Mutating a nanobody against L-fucose mutarotase

The target is L-fucose mutarotase from an unclassified Acidobacteriota bacterium, an enzyme that interconverts the alpha and beta forms of fucose. The site is a mostly helical surface with an adjoining loop, and the binder is a 126-residue nanobody.

Target sequence: MTRSVLTMDLKDDPAVIAAYRDHHKRVWPEVLQSLRRAGIRQMEIYLLERRLVMVVETDGIDFRHAFAAHVSSHPRVAEWESLMKSMQAPPPGGSDGGWWTEMQPIFQLEVVDEPITETAPRR

Starting nanobody: EVQLVESGGGVVQPGGSLRLSCAASGFTYGYDAFHWVRQAPGKGPEWVSSINTYLPNTLYADSVKGRFTISRDNSKNTLYLQMNSLRPEDTALYYCARTLVKFKSSGGDYEIKMYSSQGTLVTVSS

Predicted complex (target, then binder):
Amino acid sequence: MTRSVLTMDLKDDPAVIAAYRDHHKRVWPEVLQSLRRAGIRQMEIYLLERRLVMVVETDGIDFRHAFAAHVSSHPRVAEWESLMKSMQAPPPGGSDGGWWTEMQPIFQLEVVDEPITETAPRR
Amino acid sequence: EVQLVESGGGVVQPGGSLRLSCAASGFTYGYDAFHWVRQAPGKGPEWVSSINTYLPNTLYADSVKGRFTISRDNSKNTLYLQMNSLRPEDTALYYCARTLVKFKSSGGDYEIKMYSSQGTLVTVSS
């Protein structure tokens, strides 16, 4: 499994932000099927104001490769992606019309095979 | 510039076979897939089949599964649709389309481009 975390903004317009949320309440069936066939095992999108964060896991392939295969797989998927791009804006450090910006991990807590001692509350 | 030119349409009897070709010109870099789309008289466009180099390699509409086969000759940059066991309801204008996805860098330019041909008429009748 390969995990990627990416960011994108929505256009700074309450109507656009609401529409983006509404579209994701019932994603087109062709899009869902295509994501699974492209080896995308998990995908979550989070929104804070107009900022999006995507967390994705793939079956050992690069997410950009999986996504290109996904978008090209069916004309309805390409249509969906064009619709999504019409609501998106570059995040800090991104370029206009660009792809989601990959975020770098800066900390990861690993679980090990040692007993975890519960920390008493401070006071 | 990418151009698509299709050929191979015509009139066939029910149960017959026909092979459509679609030649792509204009070389580009990126992830691509090719599609066959048809439009019957008085109806909207209907996706028929797709082929790409990633996952999955080929897809078909339920209405044509087992009868139609999409293929691609990379050396000739040519797309094919083999149509067997043709039925009167397969009568339509058939055209090919290409979806191209281009990435230039992580977080850089990202484009989806779609191209389509003019179409070739397939008529299935006695």
């Amino acid at each position: 499994m390969t995990r990627s975390v990416l960011t994108m903004d929505l256009k700074d317009d309450p109507a656009v932000i609401a529409a983006y949320r509404d579209h994701h309440k019932r994603v087109w069936p062709e899009v869902l099927q295509s994501l699974r066939r492209a080896g995308i095992r998990q995908m979550e999108i989070y929104l804070l104001e107009r900022r999006l964060v995507m967390v994705v896991e793939t079956d050992g392939i690069d997410f950009r490769h999986a996504f290109a295969a996904h978008v090209s797989s069916h004309p309805r998927v390409a249509e969906w992606e064009s619709l999504m791009k019409s609501m998106q804006a570059p995040p800090p450090g991104g370029s206009d019309g660009g792809w989601w910006t990959e975020m770098q991990p800066i900390f990861q807590l690993e679980v090990v095979d040692e007993p975890i001692t519960e920390t008493a509350p401070r006071r | 510039e990418v151009q698509l030119v299709e050929s191979g349409g015509g009139v066939v009897q029910p149960g017959g076979s026909l092979r459509l070709s679609c030649a792509a010109s204009g070389f580009t870099y990126g992830y691509d897939a090719f599609h066959w789309v048809r439009q019957a008289p008085g109806k909207g466009p209907e996706w028929v089949s797709s082929i790409n180099t990633y996952l999955p390699n080929t897809l078909y509409a339920d209405s044509v599964k087992g009868r139609f086969t999409i293929s691609r000759d990379n050396s000739k940059n040519t797309l094919y649709l083999q149509m067997n066991s043709l039925r009167p309801e397969d009568t339509a204008l058939y055209y090919c389309a290409r979806t191209l996805v281009k990435f230039k860098s992580s977080g850089g330019d990202y484009e989806i481009k779609m191209y389509s041909s003019q179409g070739t008429l397939v008529t299935v009748s006695s």

All structures and binding effects here are computed, and would need experiments to confirm them. Residues are numbered sequentially along each chain, not by an antibody scheme. Each candidate is made from the working design, the best so far, and compared with it.

The first candidate changes tyrosine 31 to glutamate and glycine 107 to tyrosine. Once these mutations are made, the binder is predicted to grip more loosely than the starting design. Tyr31 had hydrogen bonded to the target's His65 and rested against its Ala68, while the Gly107 backbone bonded to target Ser95. The variant cannot be placed reliably, and neither mutation can be blamed alone.

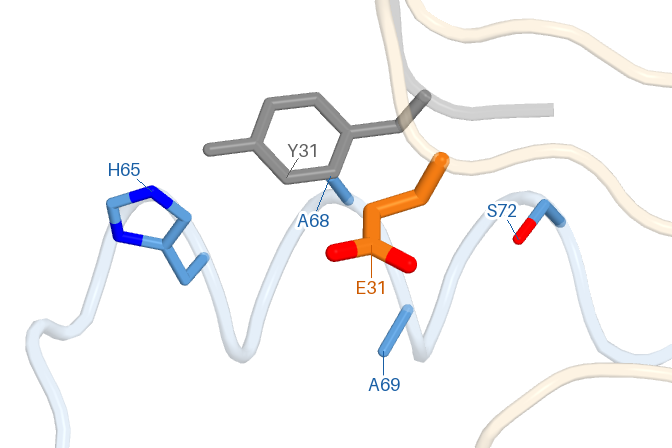
Tyrosine 31 to glutamate, with the old side chain gray, the new one orange, and target His65, Ala68, Ala69 and Ser72 blue. Throughout, dashed lines are the polar contacts of just the one model drawn; the text goes by what most predictions agree on, which may be fewer bonds.

For phenylalanine 103 to glutamate, the computed result is a gain in binding. Phe103 lay against the target's Arg64, Ala68 and Trp99. Glu103 forms a salt bridge with that arginine and a hydrogen bond with that tryptophan, so complementary charge is a plausible reason. Elsewhere, binder Tyr54 gains hydrogen bonds to target Ser72 and the Ala69 backbone. Glu103 enters the working design.

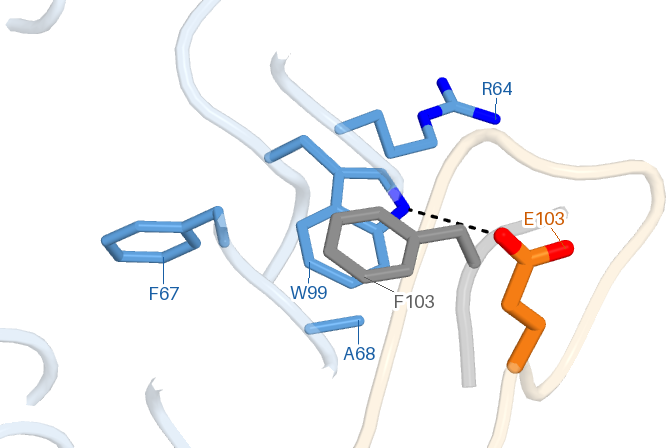
Phenylalanine 103 to glutamate, beside target Arg64, Phe67, Ala68 and Trp99.

With glycine 108 changed to phenylalanine, predicted binding is far weaker. The Gly108 backbone had bonded to target Ser95, and the variant has no dependable bound structure. The binder's loop may need glycine's small size or flexibility here, and the glycine stays.

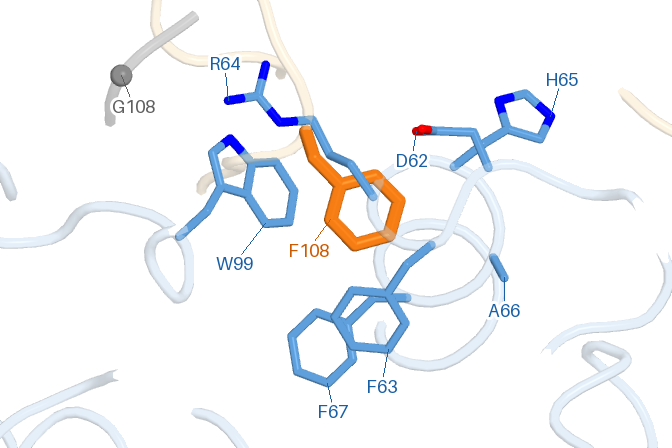
Glycine 108 to phenylalanine, laid onto the earlier design's pose near target Phe63, Arg64, His65 and Trp99.

Next come alanine 33 to glycine and tyrosine 110 to phenylalanine. The modelled interface is likely better than the working design's. Position 33 gives up most of its contact with target Ser72. Tyr110 had hydrogen bonded to target Glu81, and through its backbone to Lys85 and Gly97. Phe110 instead settles against the target's Arg64, Phe67 and Ala68, still touching Trp99. Losing the hydroxyl may let the ring use a more hydrophobic patch, but the mutations are not tested separately. Both carry forward.

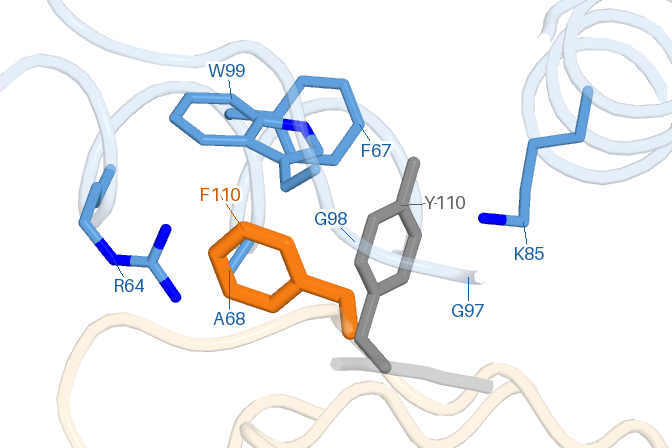
Tyrosine 110 to phenylalanine, among target Arg64, Phe67, Ala68, Lys85 and Trp99.

According to the structural model, changing glutamate 103 to leucine decreases binding. Leu103 touches the target's Arg64, His65 and Ala68 but cannot form the salt bridge to Arg64. The added packing apparently does not repay the lost charge pair, so the working design is unchanged.

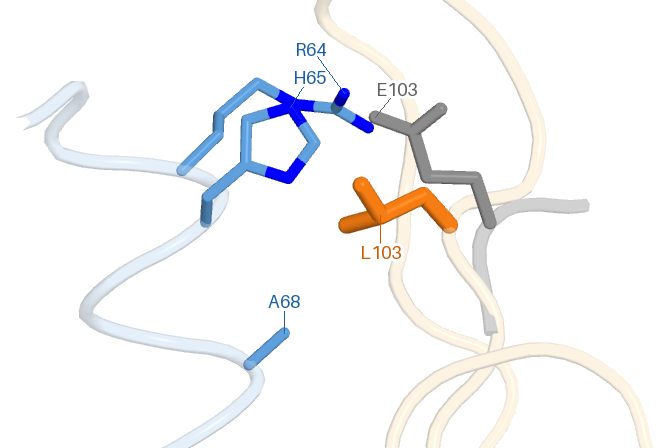
Glutamate 103 to leucine, beside target Arg64, His65 and Ala68.

Once leucine 55 becomes glycine and glycine 108 becomes phenylalanine, the binder is expected to hold the target more loosely. Leu55 only grazed target Arg37, and Gly55 makes no lasting contact. Position 108 trades a backbone hydrogen bond to target Arg64 for packing against Leu6, Phe63, Arg64 and Glu102. Touching more of the target need not mean a better fit, and both mutations are dropped.

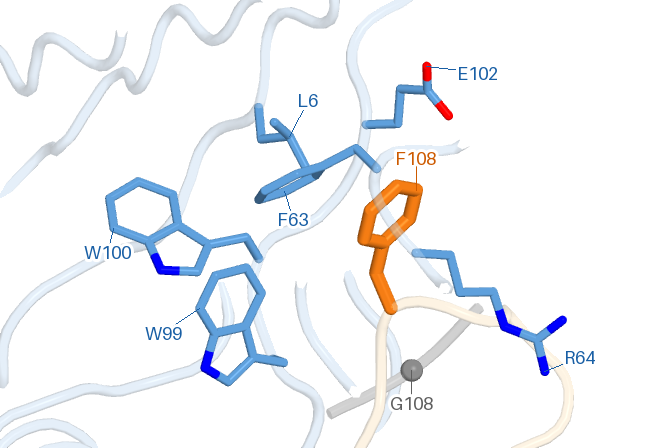
Glycine 108 to phenylalanine, with the old binder laid onto the new pose near target Leu6, Phe63, Arg64 and Glu102.

Pairing proline 56 to aspartate with glycine 108 to phenylalanine gives a computed loss in binding. Asp56 loses proline's faint contact with target Arg37. Phe108 again lacks the backbone bond, and now only brushes the target's Arg64 and Trp99. Since Phe108 also hurt on its own, it is the likelier cause. Neither mutation is kept.

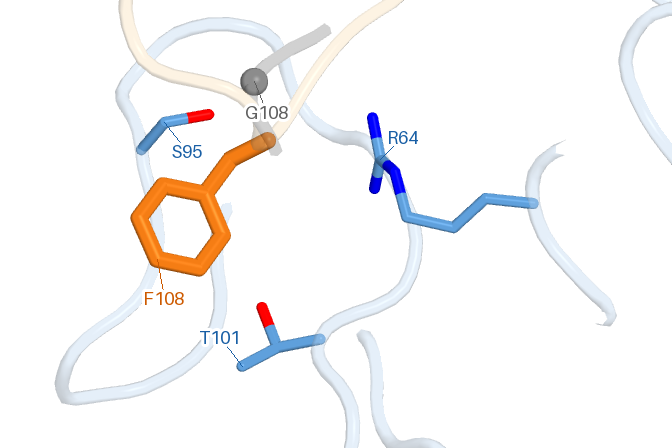
Glycine 108 to phenylalanine, near target Arg64, Ser95 and Thr101.

With glutamate 103 to leucine and lysine 104 to aspartate in place, predicted binding is stronger than for the working design. Leu103 exchanges the salt bridge for packing against the target's Arg64, Ala68 and Trp99. Lys104 had no stable contact, whereas Asp104 bonds to target Arg64 through its backbone. Binder Tyr54 also gains contacts with target Ser34, Arg37 and Ala38, although Gly108 loses its bond to target Arg64 and binder Asp109 its salt bridge to target Lys85.

Leu103 alone was a loss on this same working design, so the mutation at 104 makes the difference. Swapping a positive charge for a negative one near the arginine may restore the attraction that Glu103 supplied. Both mutations carry forward.

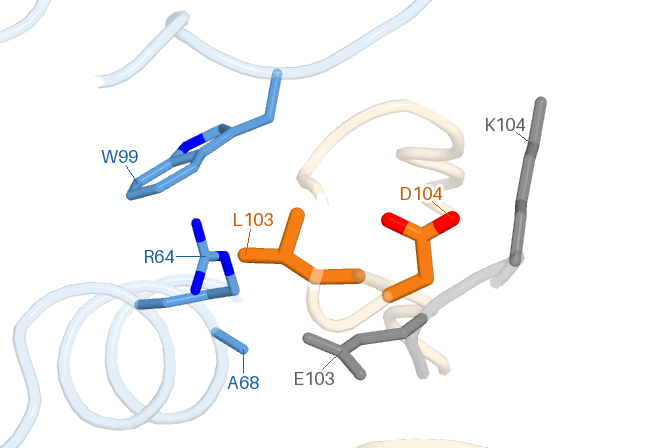
Glutamate 103 to leucine and lysine 104 to aspartate, beside target Arg64, Ala68 and Trp99.

For proline 56 to glycine, the modelled interface is likely on a par with the working design's. The proline's packing against target Arg37 disappears, as do Tyr54's newly gained contacts. Binder Asn52 may compensate by bonding to target Ser72 and the Ala69 backbone. The working design keeps its proline.

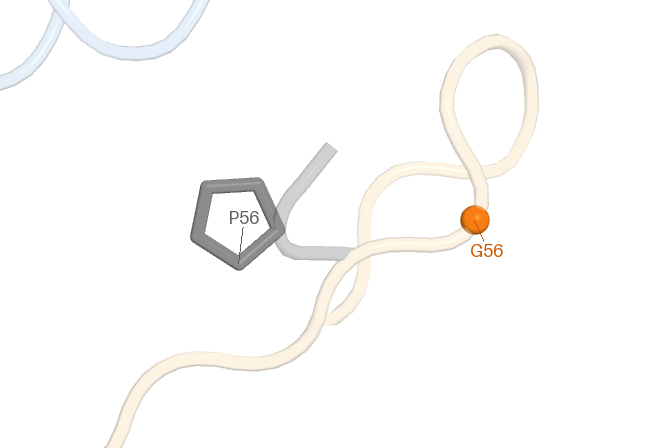
Proline 56 to glycine, with the old binder laid onto the new pose and no target residue close enough to draw.

In the structural model, isoleucine 112 to tyrosine sharply decreases binding. Ile112 fits against the target's Val71, Glu81 and Lys85, while Tyr112 retains only Val71. Binder Tyr54 loses contacts too. The long aromatic side chain probably fits poorly where a compact, branched one sat, so Ile112 stays.

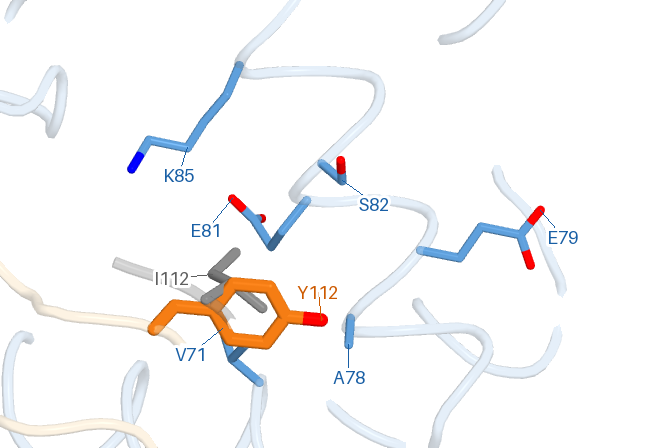
Isoleucine 112 to tyrosine, among target Val71, Ala78, Glu81 and Lys85.

Once threonine 99 becomes aspartate and isoleucine 112 becomes valine, the predicted grip is far looser. Binder Thr99 had rested on target Ser72, and Ile112 on target Val71, Glu81 and Lys85. No trustworthy pose emerges to explain the result. Burying a charge and shortening a hydrophobic side chain could each be costly, and both mutations are discarded.

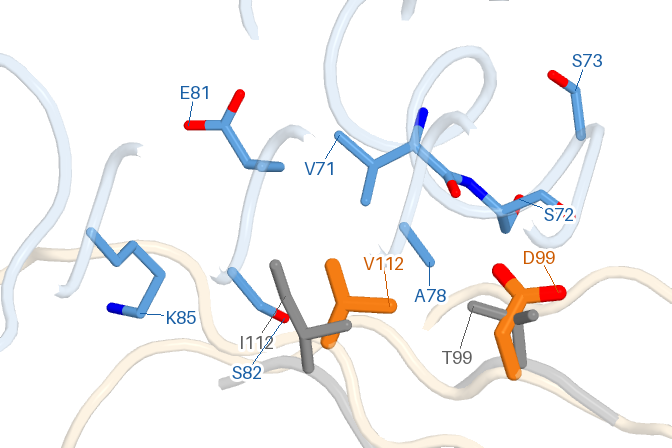
Threonine 99 to aspartate and isoleucine 112 to valine, laid onto the earlier design's pose near target Val71, Ser72, Glu81 and Lys85.

For histidine 35 to glutamine together with serine 105 to tyrosine, the computed result is a large loss in binding. His35 touched the target's His74 and Pro75, but Gln35 reaches only the proline. Tyr105 adds packing and a backbone bond to target Arg64, which serine scarcely reached, while binder Tyr54 loses contacts. The lost histidine contact may matter, but these changes do not clearly explain so large a drop. Neither mutation is kept.

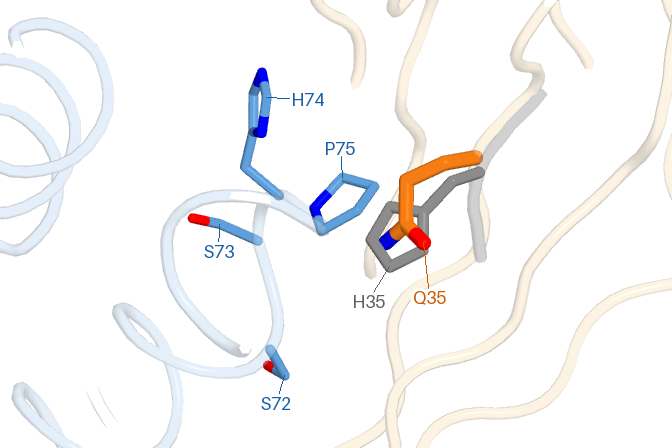
Histidine 35 to glutamine, beside target Ser72, Ser73, His74 and Pro75.

With tyrosine 54 changed to phenylalanine, binding is predicted to be much weaker. The ring still meets the target's Arg37, Ala38, Ala69, His70 and Ser73, but the hydrogen bonds to Ser34 and Ser73 are gone. Binder Leu103 and Phe110 also shift their contacts. Only a hydroxyl has been removed, which suggests that its bonds help seat the whole binder. Tyr54 stays.

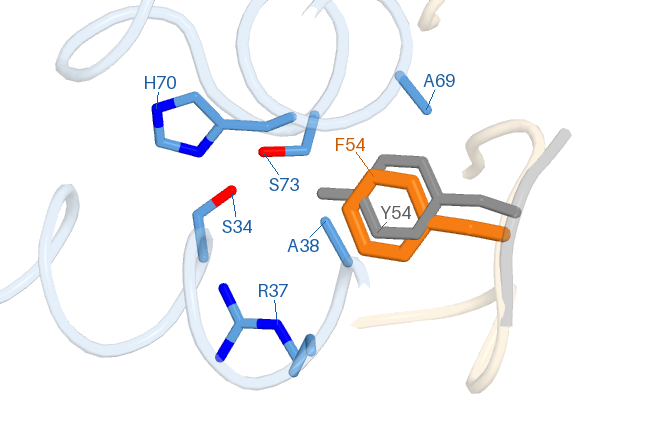
Tyrosine 54 to phenylalanine, among target Ser34, Arg37, Ala38, Ala69, His70 and Ser73.

Leucine 55 to phenylalanine gives a modelled interface that is likely about as good as the working design's. Either side chain only skims target Arg37. Binder Tyr54 loses its contacts with target Ser34, Arg37 and Ala38 at no clear cost, hinting that Ser73 may be its more important hydrogen bond partner. The working design keeps Leu55.

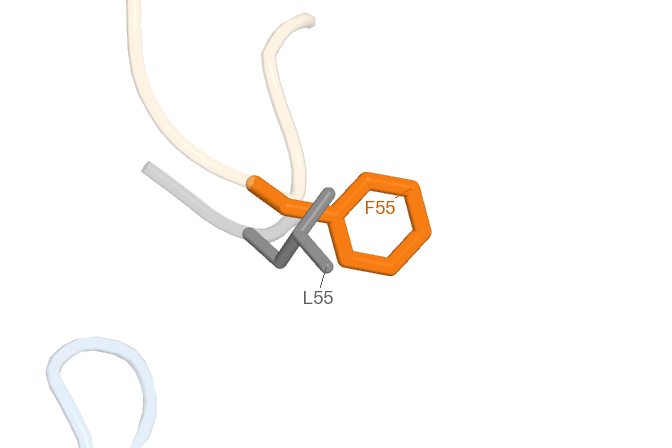
Leucine 55 to phenylalanine, with no target residue close enough to draw.

According to the structural model, leucine 55 to aspartate combined with threonine 99 to lysine greatly decreases binding. Leu55 hardly met target Arg37, Thr99 sat against target Ser72, and the variant cannot be placed with confidence. A long, charged side chain at binder position 99 is a reasonable suspect, though Asp55 may contribute. Both are dropped.

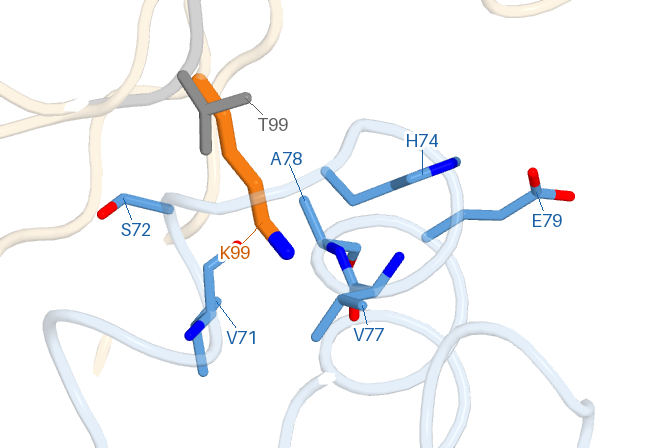
Threonine 99 to lysine, laid onto the earlier design's pose near target Val71, Ser72, His74 and Ala78.

The best design overall carries alanine 33 to glycine, phenylalanine 103 to leucine, lysine 104 to aspartate and tyrosine 110 to phenylalanine. It is predicted to bind far better than the starting nanobody, and its interface is modelled with confidence.

Final nanobody: EVQLVESGGGVVQPGGSLRLSCAASGFTYGYDGFHWVRQAPGKGPEWVSSINTYLPNTLYADSVKGRFTISRDNSKNTLYLQMNSLRPEDTALYYCARTLVKLDSSGGDFEIKMYSSQGTLVTVSS

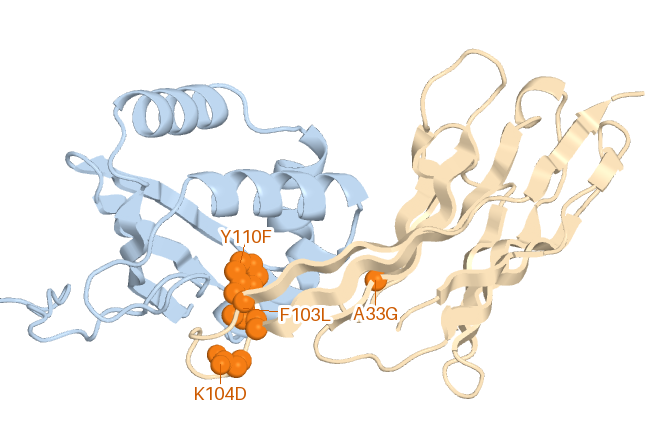
The whole final complex, with the target pale blue, the binder pale orange and the side chains that differ from the start as orange spheres.

The predictions favor a binder that brings a negative charge near the target's Arg64, either as Glu103 or, better, as Asp104 beside a hydrophobic Leu103. They favor tyrosine at binder position 54, with a ring for packing and a hydroxyl for the target's serines, and a compact isoleucine at 112 against target Val71, Glu81 and Lys85. Phenylalanine at 110, beside target Phe67 and Trp99, is favored in company with the binder's Gly33.

The binder's Tyr31, His35 and Thr99 also look worth keeping, against target His65, His74 and Ser72 respectively, although each is changed only alongside another mutation. Binder positions 55 and 56 allow some variation. The predictions argue against bulky rings at 108 or 112, against removing the Tyr54 hydroxyl and, less certainly, against a charge of either sign at binder position 99.